# Fitting a minibinder to an Endozoicomonas secretion chaperone

This site on a type III secretion system chaperone from Endozoicomonas posed a problem of mixed chemistry. Exposed leucines and isoleucines lay beside a strand backbone, glutamines and charged side chains, so a binder had to cover a greasy surface without stranding the polar groups around it.

Target sequence: MSFDNLIKSVAQRNQMGELEFRDNRYYISIDDRIELACFQANGKFYLHGVIAELPSKPDEQEKLLKKILQKHLGLIQTQRISLCIEPDSNELSLSTTRTALGLNEDIIEEALAEFANNFDYILTLINEDALTMPSAPIMIMP

Starting minibinder, 70 residues: ATEEEKLENIVEIHVTTQYVVLRYLGKTPDEVYKIARKLFLELVKENGYDEKLGMKQFKEIFPEVKAMYS

In silico complex, binder last:
Amino acid sequence: MSFDNLIKSVAQRNQMGELEFRDNRYYISIDDRIELACFQANGKFYLHGVIAELPSKPDEQEKLLKKILQKHLGLIQTQRISLCIEPDSNELSLSTTRTALGLNEDIIEEALAEFANNFDYILTLINEDALTMPSAPIMIMP
Amino acid sequence: ATEEEKLENIVEIHVTTQYVVLRYLGKTPDEVYKIARKLFLELVKENGYDEKLGMKQFKEIFPEVKAMYS
Repeated sequence: MSFDNLIKSVAQRNQMGELEFRDNRYYISIDDRIELACFQANGKFYLHGVIAELPSKPDEQEKLLKKILQKHLGLIQTQRISLCIEPDSNELSLSTTRTALGLNEDIIEEALAEFANNFDYILTLINEDALTMPSAPIMIMP
Repeated sequence: ATEEEKLENIVEIHVTTQYVVLRYLGKTPDEVYKIARKLFLELVKENGYDEKLGMKQFKEIFPEVKAMYS
């Protein structure tokens, strides 16, 4: 099955609406909040999406990125996620990849779920110091 | 996936992420190499991965990432 047909099938199965295709990339929205590009190049399948704008103050930015890098080192043993900095926009982005060989709908759906989970985890790390929930239990996952 | 393939994926992800982020923070390619290598060796020792294989993969992958993001 072609990559085009795989992505269209996954989008239909997951009710992602109509796919936008431009510049050799499909654009997908997960739950109307996670925007990502989906494409194939050099024998690999990629997902790529912007998480958040980085703090503008250099010391805050460095502190945040060092924290995220420390947590990322712990994640890469079981997760196939990379972090990137968008070249012109001061934004932190998330990428994942899979081999194109043997690619199917189930593999793409697993990659989308992994992407979404790690997107939310990294976003939680970014917002950690801003979280104020005076009476609610903190849902800390072990 | 084989254990060799898993370690190669870890190396590729680690090197790429460290290079991109540390270069953004102003580190030189040589500084990135030293920092990323030290962290990778700590990961390998802590988790009992094959150090010889991992360092071979690290040394093969780092120049490729450097060229990609130069």

The binder's first helix ran along the target helix carrying Leu65, Leu69, His72 and Ile76, and reached the strand around target Leu83. Its second helix met target Leu73 and Gln77. Each design was made from the best one so far, called the template. All structures and binding outcomes were computed, with no experiment behind them.

## 1. Y49S

Introducing Y49S was predicted to lower binding. Binder Tyr49 had hydrogen-bonded to target Gln77 from a loop, whereas serine, probably too short, made no lasting contact. Binder His14 and Tyr24 also let go of target Ile76 and Gln61, respectively, suggesting a wider loosening.

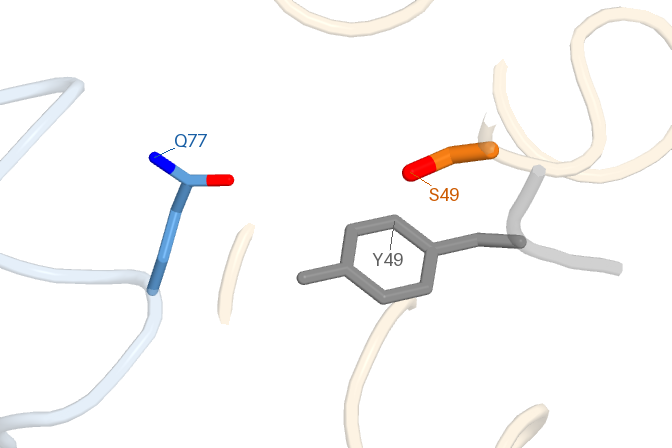
Y49S near target Gln77, with the old side chain gray, the new one orange and target residues blue. Dashes in these pictures mark polar contacts in a single prediction; the discussion ignores those that don't recur across predictions.

## 2. E12Q

E12Q was probably a neutral change, and the template stayed. Removing this charge from binder helix 1 broke a salt bridge to target Lys44, which seemed dispensable. Elsewhere, binder Leu43 gained contact with target Ile76, while binder Tyr49 lost its hydrogen bond to target Gln77.

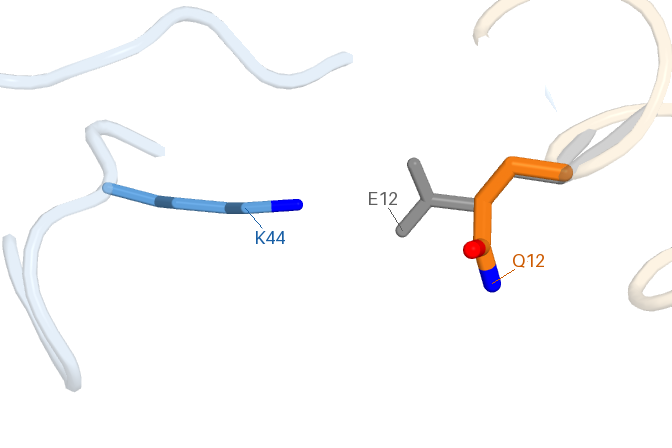
E12Q beside target Lys44.

## 3. Q57M

Following Q57M, predicted binding was essentially unaltered. Neither glutamine nor methionine engaged the target from this position on binder helix 3, and the mutation was not kept.

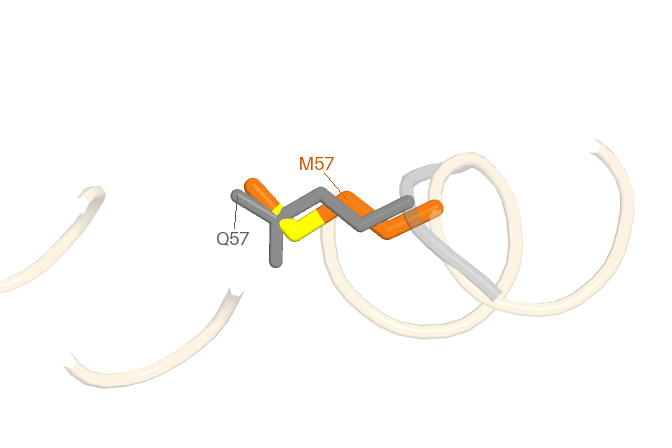
Q57M, with no target residue close enough to draw.

## 4. Y24T

With Y24T, computed affinity fell far below the template's. Binder Tyr24, late in helix 1, had nestled among target Leu54, Gln61, Leu65 and Ile85 while hydrogen-bonding to Gln61 and Asn90. The design could not be placed reliably on the target, presumably because threonine could neither fill the ring's space nor carry a hydroxyl as far.

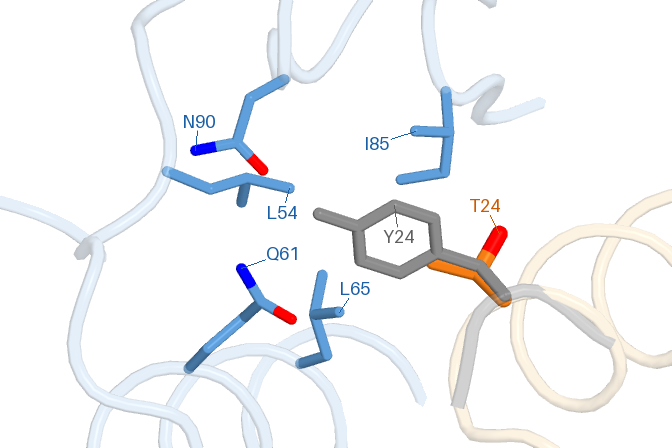
Y24T laid onto the template's pose, among target Leu54, Gln61, Leu65, Ile85 and Asn90.

## 5. H14D

H14D was predicted to be strongly affinity-reducing. Binder His14 on helix 1 had rested against target Ile76, and with aspartate no convincing complex formed. Burying a carboxylate beside that hydrocarbon was probably costly.

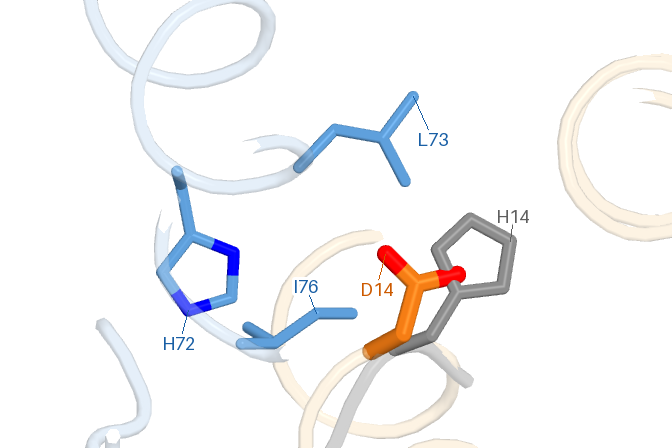
H14D laid onto the template's pose, near target His72, Leu73 and Ile76.

## 6. L43E

Modelled with the target, the L43E design seemed a much weaker binder. Binder Leu43 on helix 2 had covered target Leu73 and Gln77, but glutamate left the binding orientation uncertain. A charge was likely a poor replacement for this nonpolar contact.

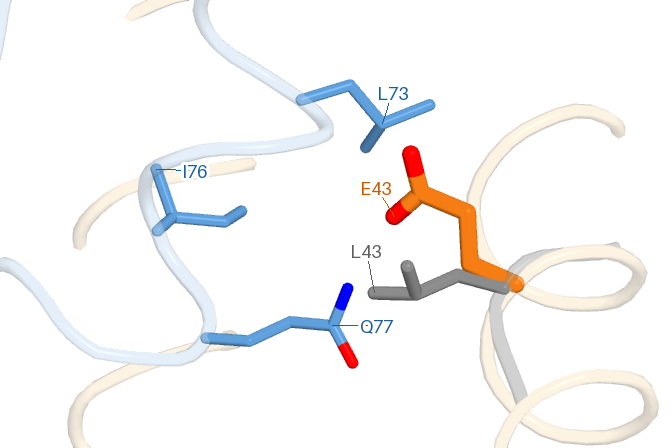
L43E laid onto the template's pose, facing target Leu73, Ile76 and Gln77.

## 7. L22V

Introducing L22V was expected to lower binding sharply. Binder Leu22 on helix 1 had leaned on target Leu69, and the valine design found no dependable fit. Valine is shorter and less comfortable in a helix, and either property could have mattered.

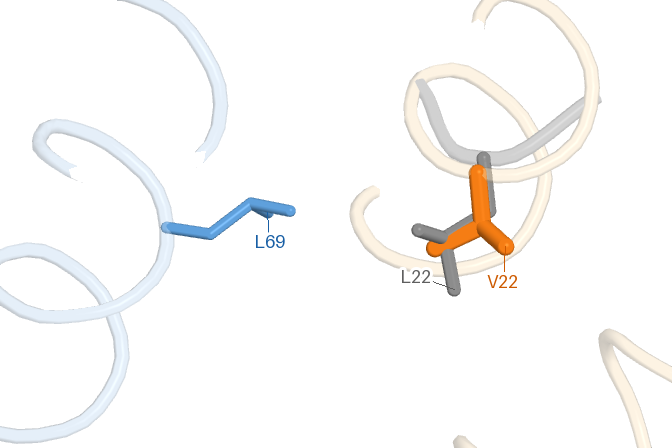
L22V opposite target Leu69.

## 8. L43V

L43V probably made a far worse binder. The helix 2 contacts with target Leu73 and Gln77 again gave way to an uncertain complex. Since valine and glutamate both fared badly, binder position 43 appeared to need leucine's combination of reach and nonpolar character.

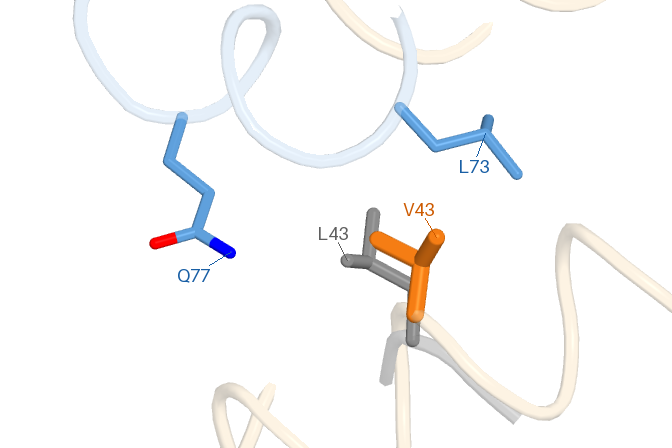
L43V near target Leu73 and Gln77.

## 9. I13L

Following I13L, modelled binding was greatly reduced. Binder Ile13 on helix 1 had packed against target Ile76 and Arg80, yet its isomer yielded no trustworthy arrangement. Moving the branch outward may have crowded the site, though the contacts did not establish this.

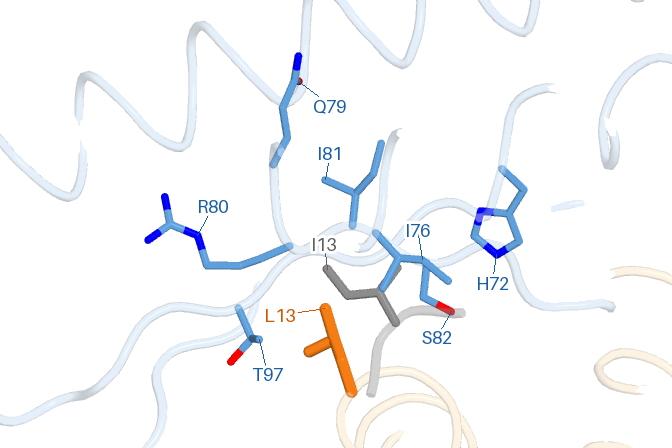
I13L amid target residues including Ile76, Arg80, Ile81 and Ser82.

## 10. T16I

With T16I, predicted affinity increased, and this design became the template. Binder Thr16 on helix 1 had made no persistent contact, whereas isoleucine grazed target Ser82 and Leu83. Binder Leu43 also picked up target Ile76. Extra nonpolar surface beside the strand may have helped, as might isoleucine's greater liking for a helix.

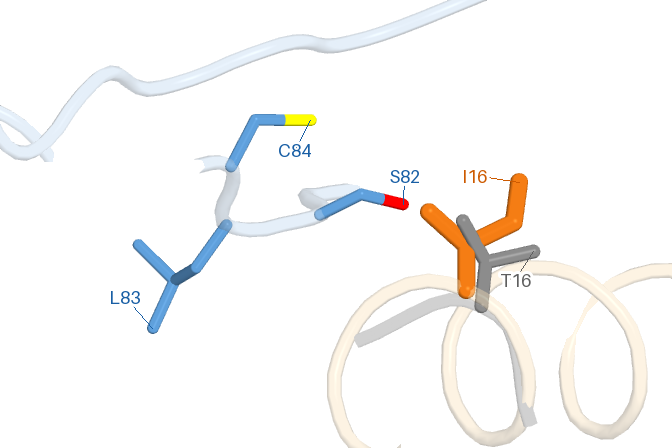
T16I alongside target Ser82, Leu83 and Cys84.

## 11. E46K

E46K was computed to be affinity-enhancing and was carried forward with T16I. Neither side chain held on to the target from binder helix 2, so direct contact did not explain the gain. The changes appeared on helix 1, where binder Asn9 now packed against and hydrogen-bonded to target Arg80, and binder Ile16 settled onto target Ser82.

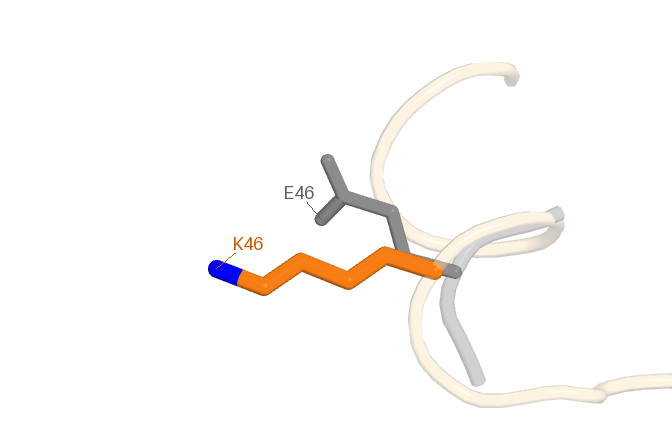
E46K, with no target residue near enough to show.

## 12. Y24E

In the model, Y24E looked a much weaker binder. Without the helix 1 tyrosine wedged among target Leu54, Leu65 and Ile85, the design had no well-defined placement. Glutamate, like threonine, could form hydrogen bonds, so the two results pointed to a need for the ring's bulk and reach.

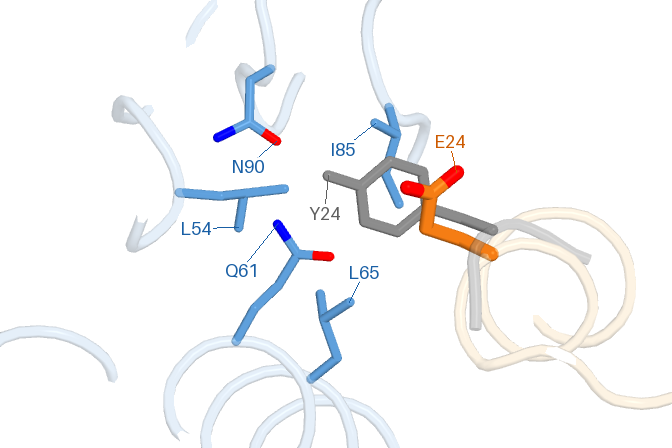
Y24E among target Leu54, Gln61, Leu65, Ile85 and Asn90.

## 13. N9H

Introducing N9H was predicted to lower binding substantially. On binder helix 1, histidine still lay against target Arg80 but lacked asparagine's hydrogen bond to it. Packing alone apparently could not replace the amide's interaction.

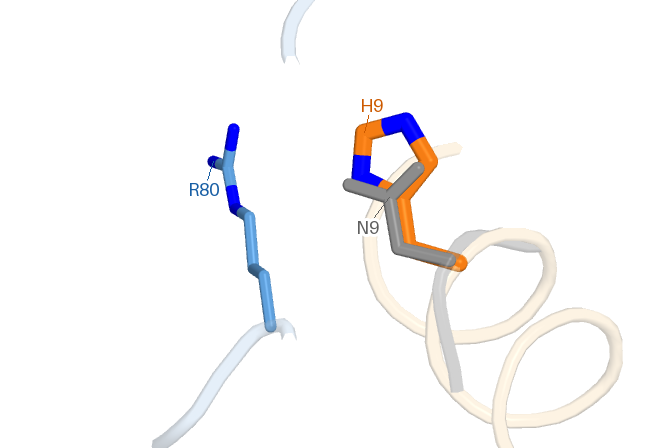
N9H beside target Arg80.

## 14. N9M

N9M was probably a far worse binder. Where binder Asn9 had engaged target Arg80, methionine left the whole complex poorly determined. As with histidine, loss of a compact, well-placed hydrogen-bond acceptor was a plausible cause.

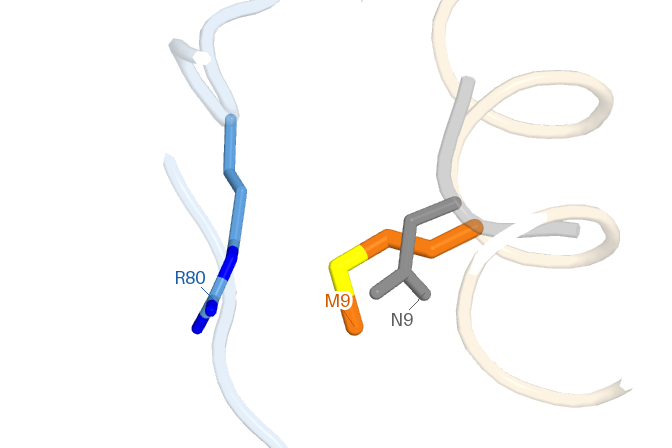
N9M beside target Arg80.

## 15. I10L

Following I10L, computed binding was severely reduced. Binder Ile10 on helix 1 had sat against target Ile76 and Gln77, and leucine gave no credible binding mode. With size and hydrophobicity nearly unchanged, shape was the likely difficulty.

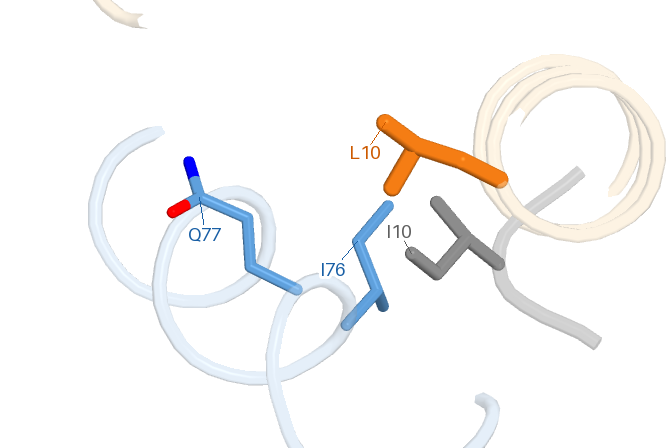
I10L facing target Ile76 and Gln77.

## 16. I10M

With I10M, expected affinity rose above the template's, and the mutation was kept. Methionine preserved the contacts with target Ile76 and Gln77, while binder Phe40 gained packing on target Ile76 and binder Leu43 renewed it on target Leu73. The flexible, unbranched chain may have fitted where leucine's fork could not, letting helix 2 settle closer.

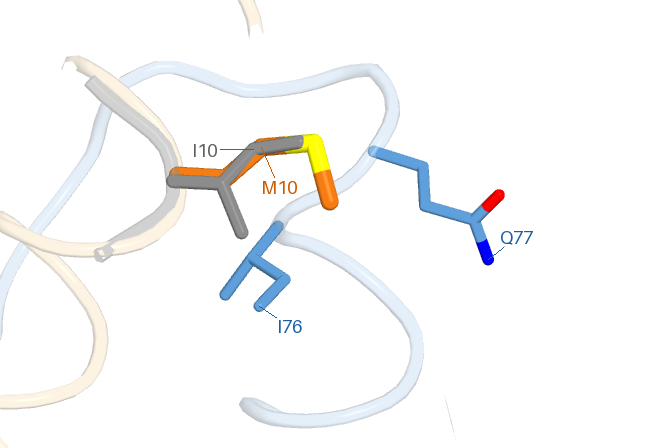
I10M facing target Ile76 and Gln77.

## 17. N47Y

N47Y was predicted to be affinity-neutral and was not retained. In this template, binder Asn47 on helix 2 only brushed target Gln77. Tyrosine made fuller contact, but more packing on that polar side chain seemed to add little.

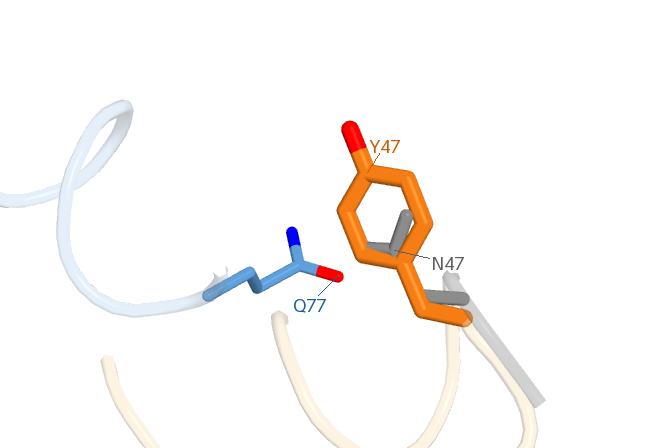
N47Y near target Gln77.

## 18. I13D

Modelled in the complex, I13D seemed about as good a binder as the template, which stayed. Binder Ile13 had by now been contacting target Ile76, Arg80, Ile81 and Ser82. Aspartate kept Arg80 and Ile81 and formed a salt bridge to Arg80, as did binder Glu12. Binder Lys6 and Asn47 gained hydrogen bonds to target Gln77, the former to its backbone, while binder Phe40 and Leu43 lost target Ile76. New polar interactions apparently offset the lost packing, a trade that leucine at position 13 could not offer.

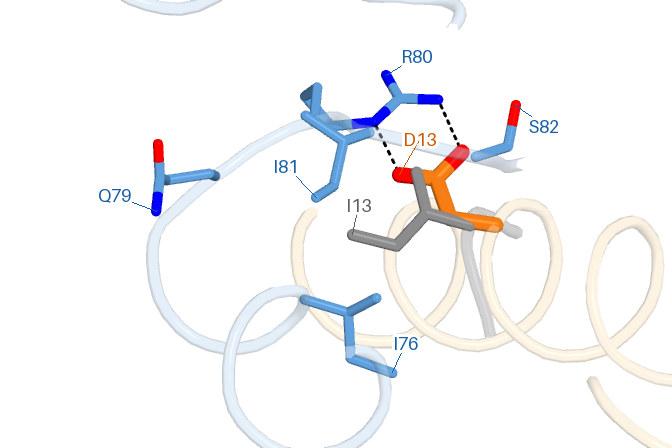
I13D amid target Ile76, Gln79, Arg80, Ile81 and Ser82.

## What this target wants from a binder

The best design carried I10M/T16I/E46K and was predicted to bind far better than the start, with a confidently modelled interface.

Final sequence: ATEEEKLENMVEIHVITQYVVLRYLGKTPDEVYKIARKLFLELVKKNGYDEKLGMKQFKEIFPEVKAMYS

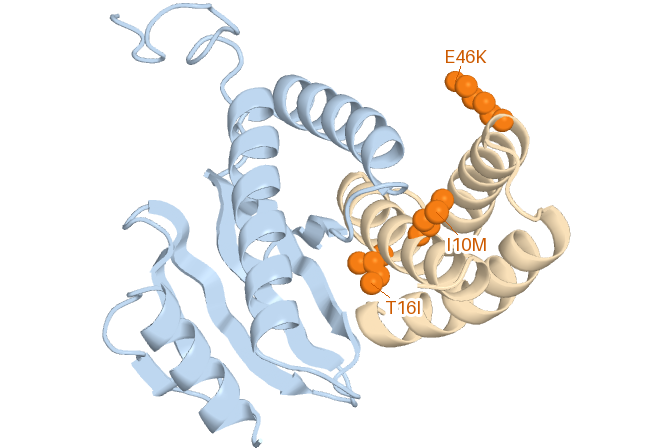
The final complex, with the target pale blue, the binder pale orange and the I10M/T16I/E46K side chains as orange spheres.

The predictions favored a largely nonpolar face on binder helix 1, with Tyr24 supplying both an aromatic ring and hydrogen bonds. Binder Leu22 covered target Leu69, while Met10 and His14, joined by Phe40 and Leu43 from helix 2, surrounded target Ile76. Isoleucine suited binder position 16, and position 13 accepted either isoleucine or an aspartate paired with target Arg80. Binder Thr17 hydrogen-bonded to target His72 and the Leu83 backbone, and binder Val20, Val21, Leu25 and Leu39 added packing, although none of these five was varied.

Around that core, the models preferred binder Tyr49 reaching target Gln77, and lysine at position 46 for reasons that remained unclear. Asparagine fared best at position 9, although its bond to target Arg80 was not among the final contacts. Binder positions 12, 47 and 57 each tolerated the one mutation tried.

The predictions argued against acidic side chains at binder positions 14, 24 and 43, and against shortening those at 22, 24, 43 and 49. Even swapping isoleucine for leucine at 10 or 13 was heavily disfavored, suggesting that this surface selected for shape as well as hydrophobicity.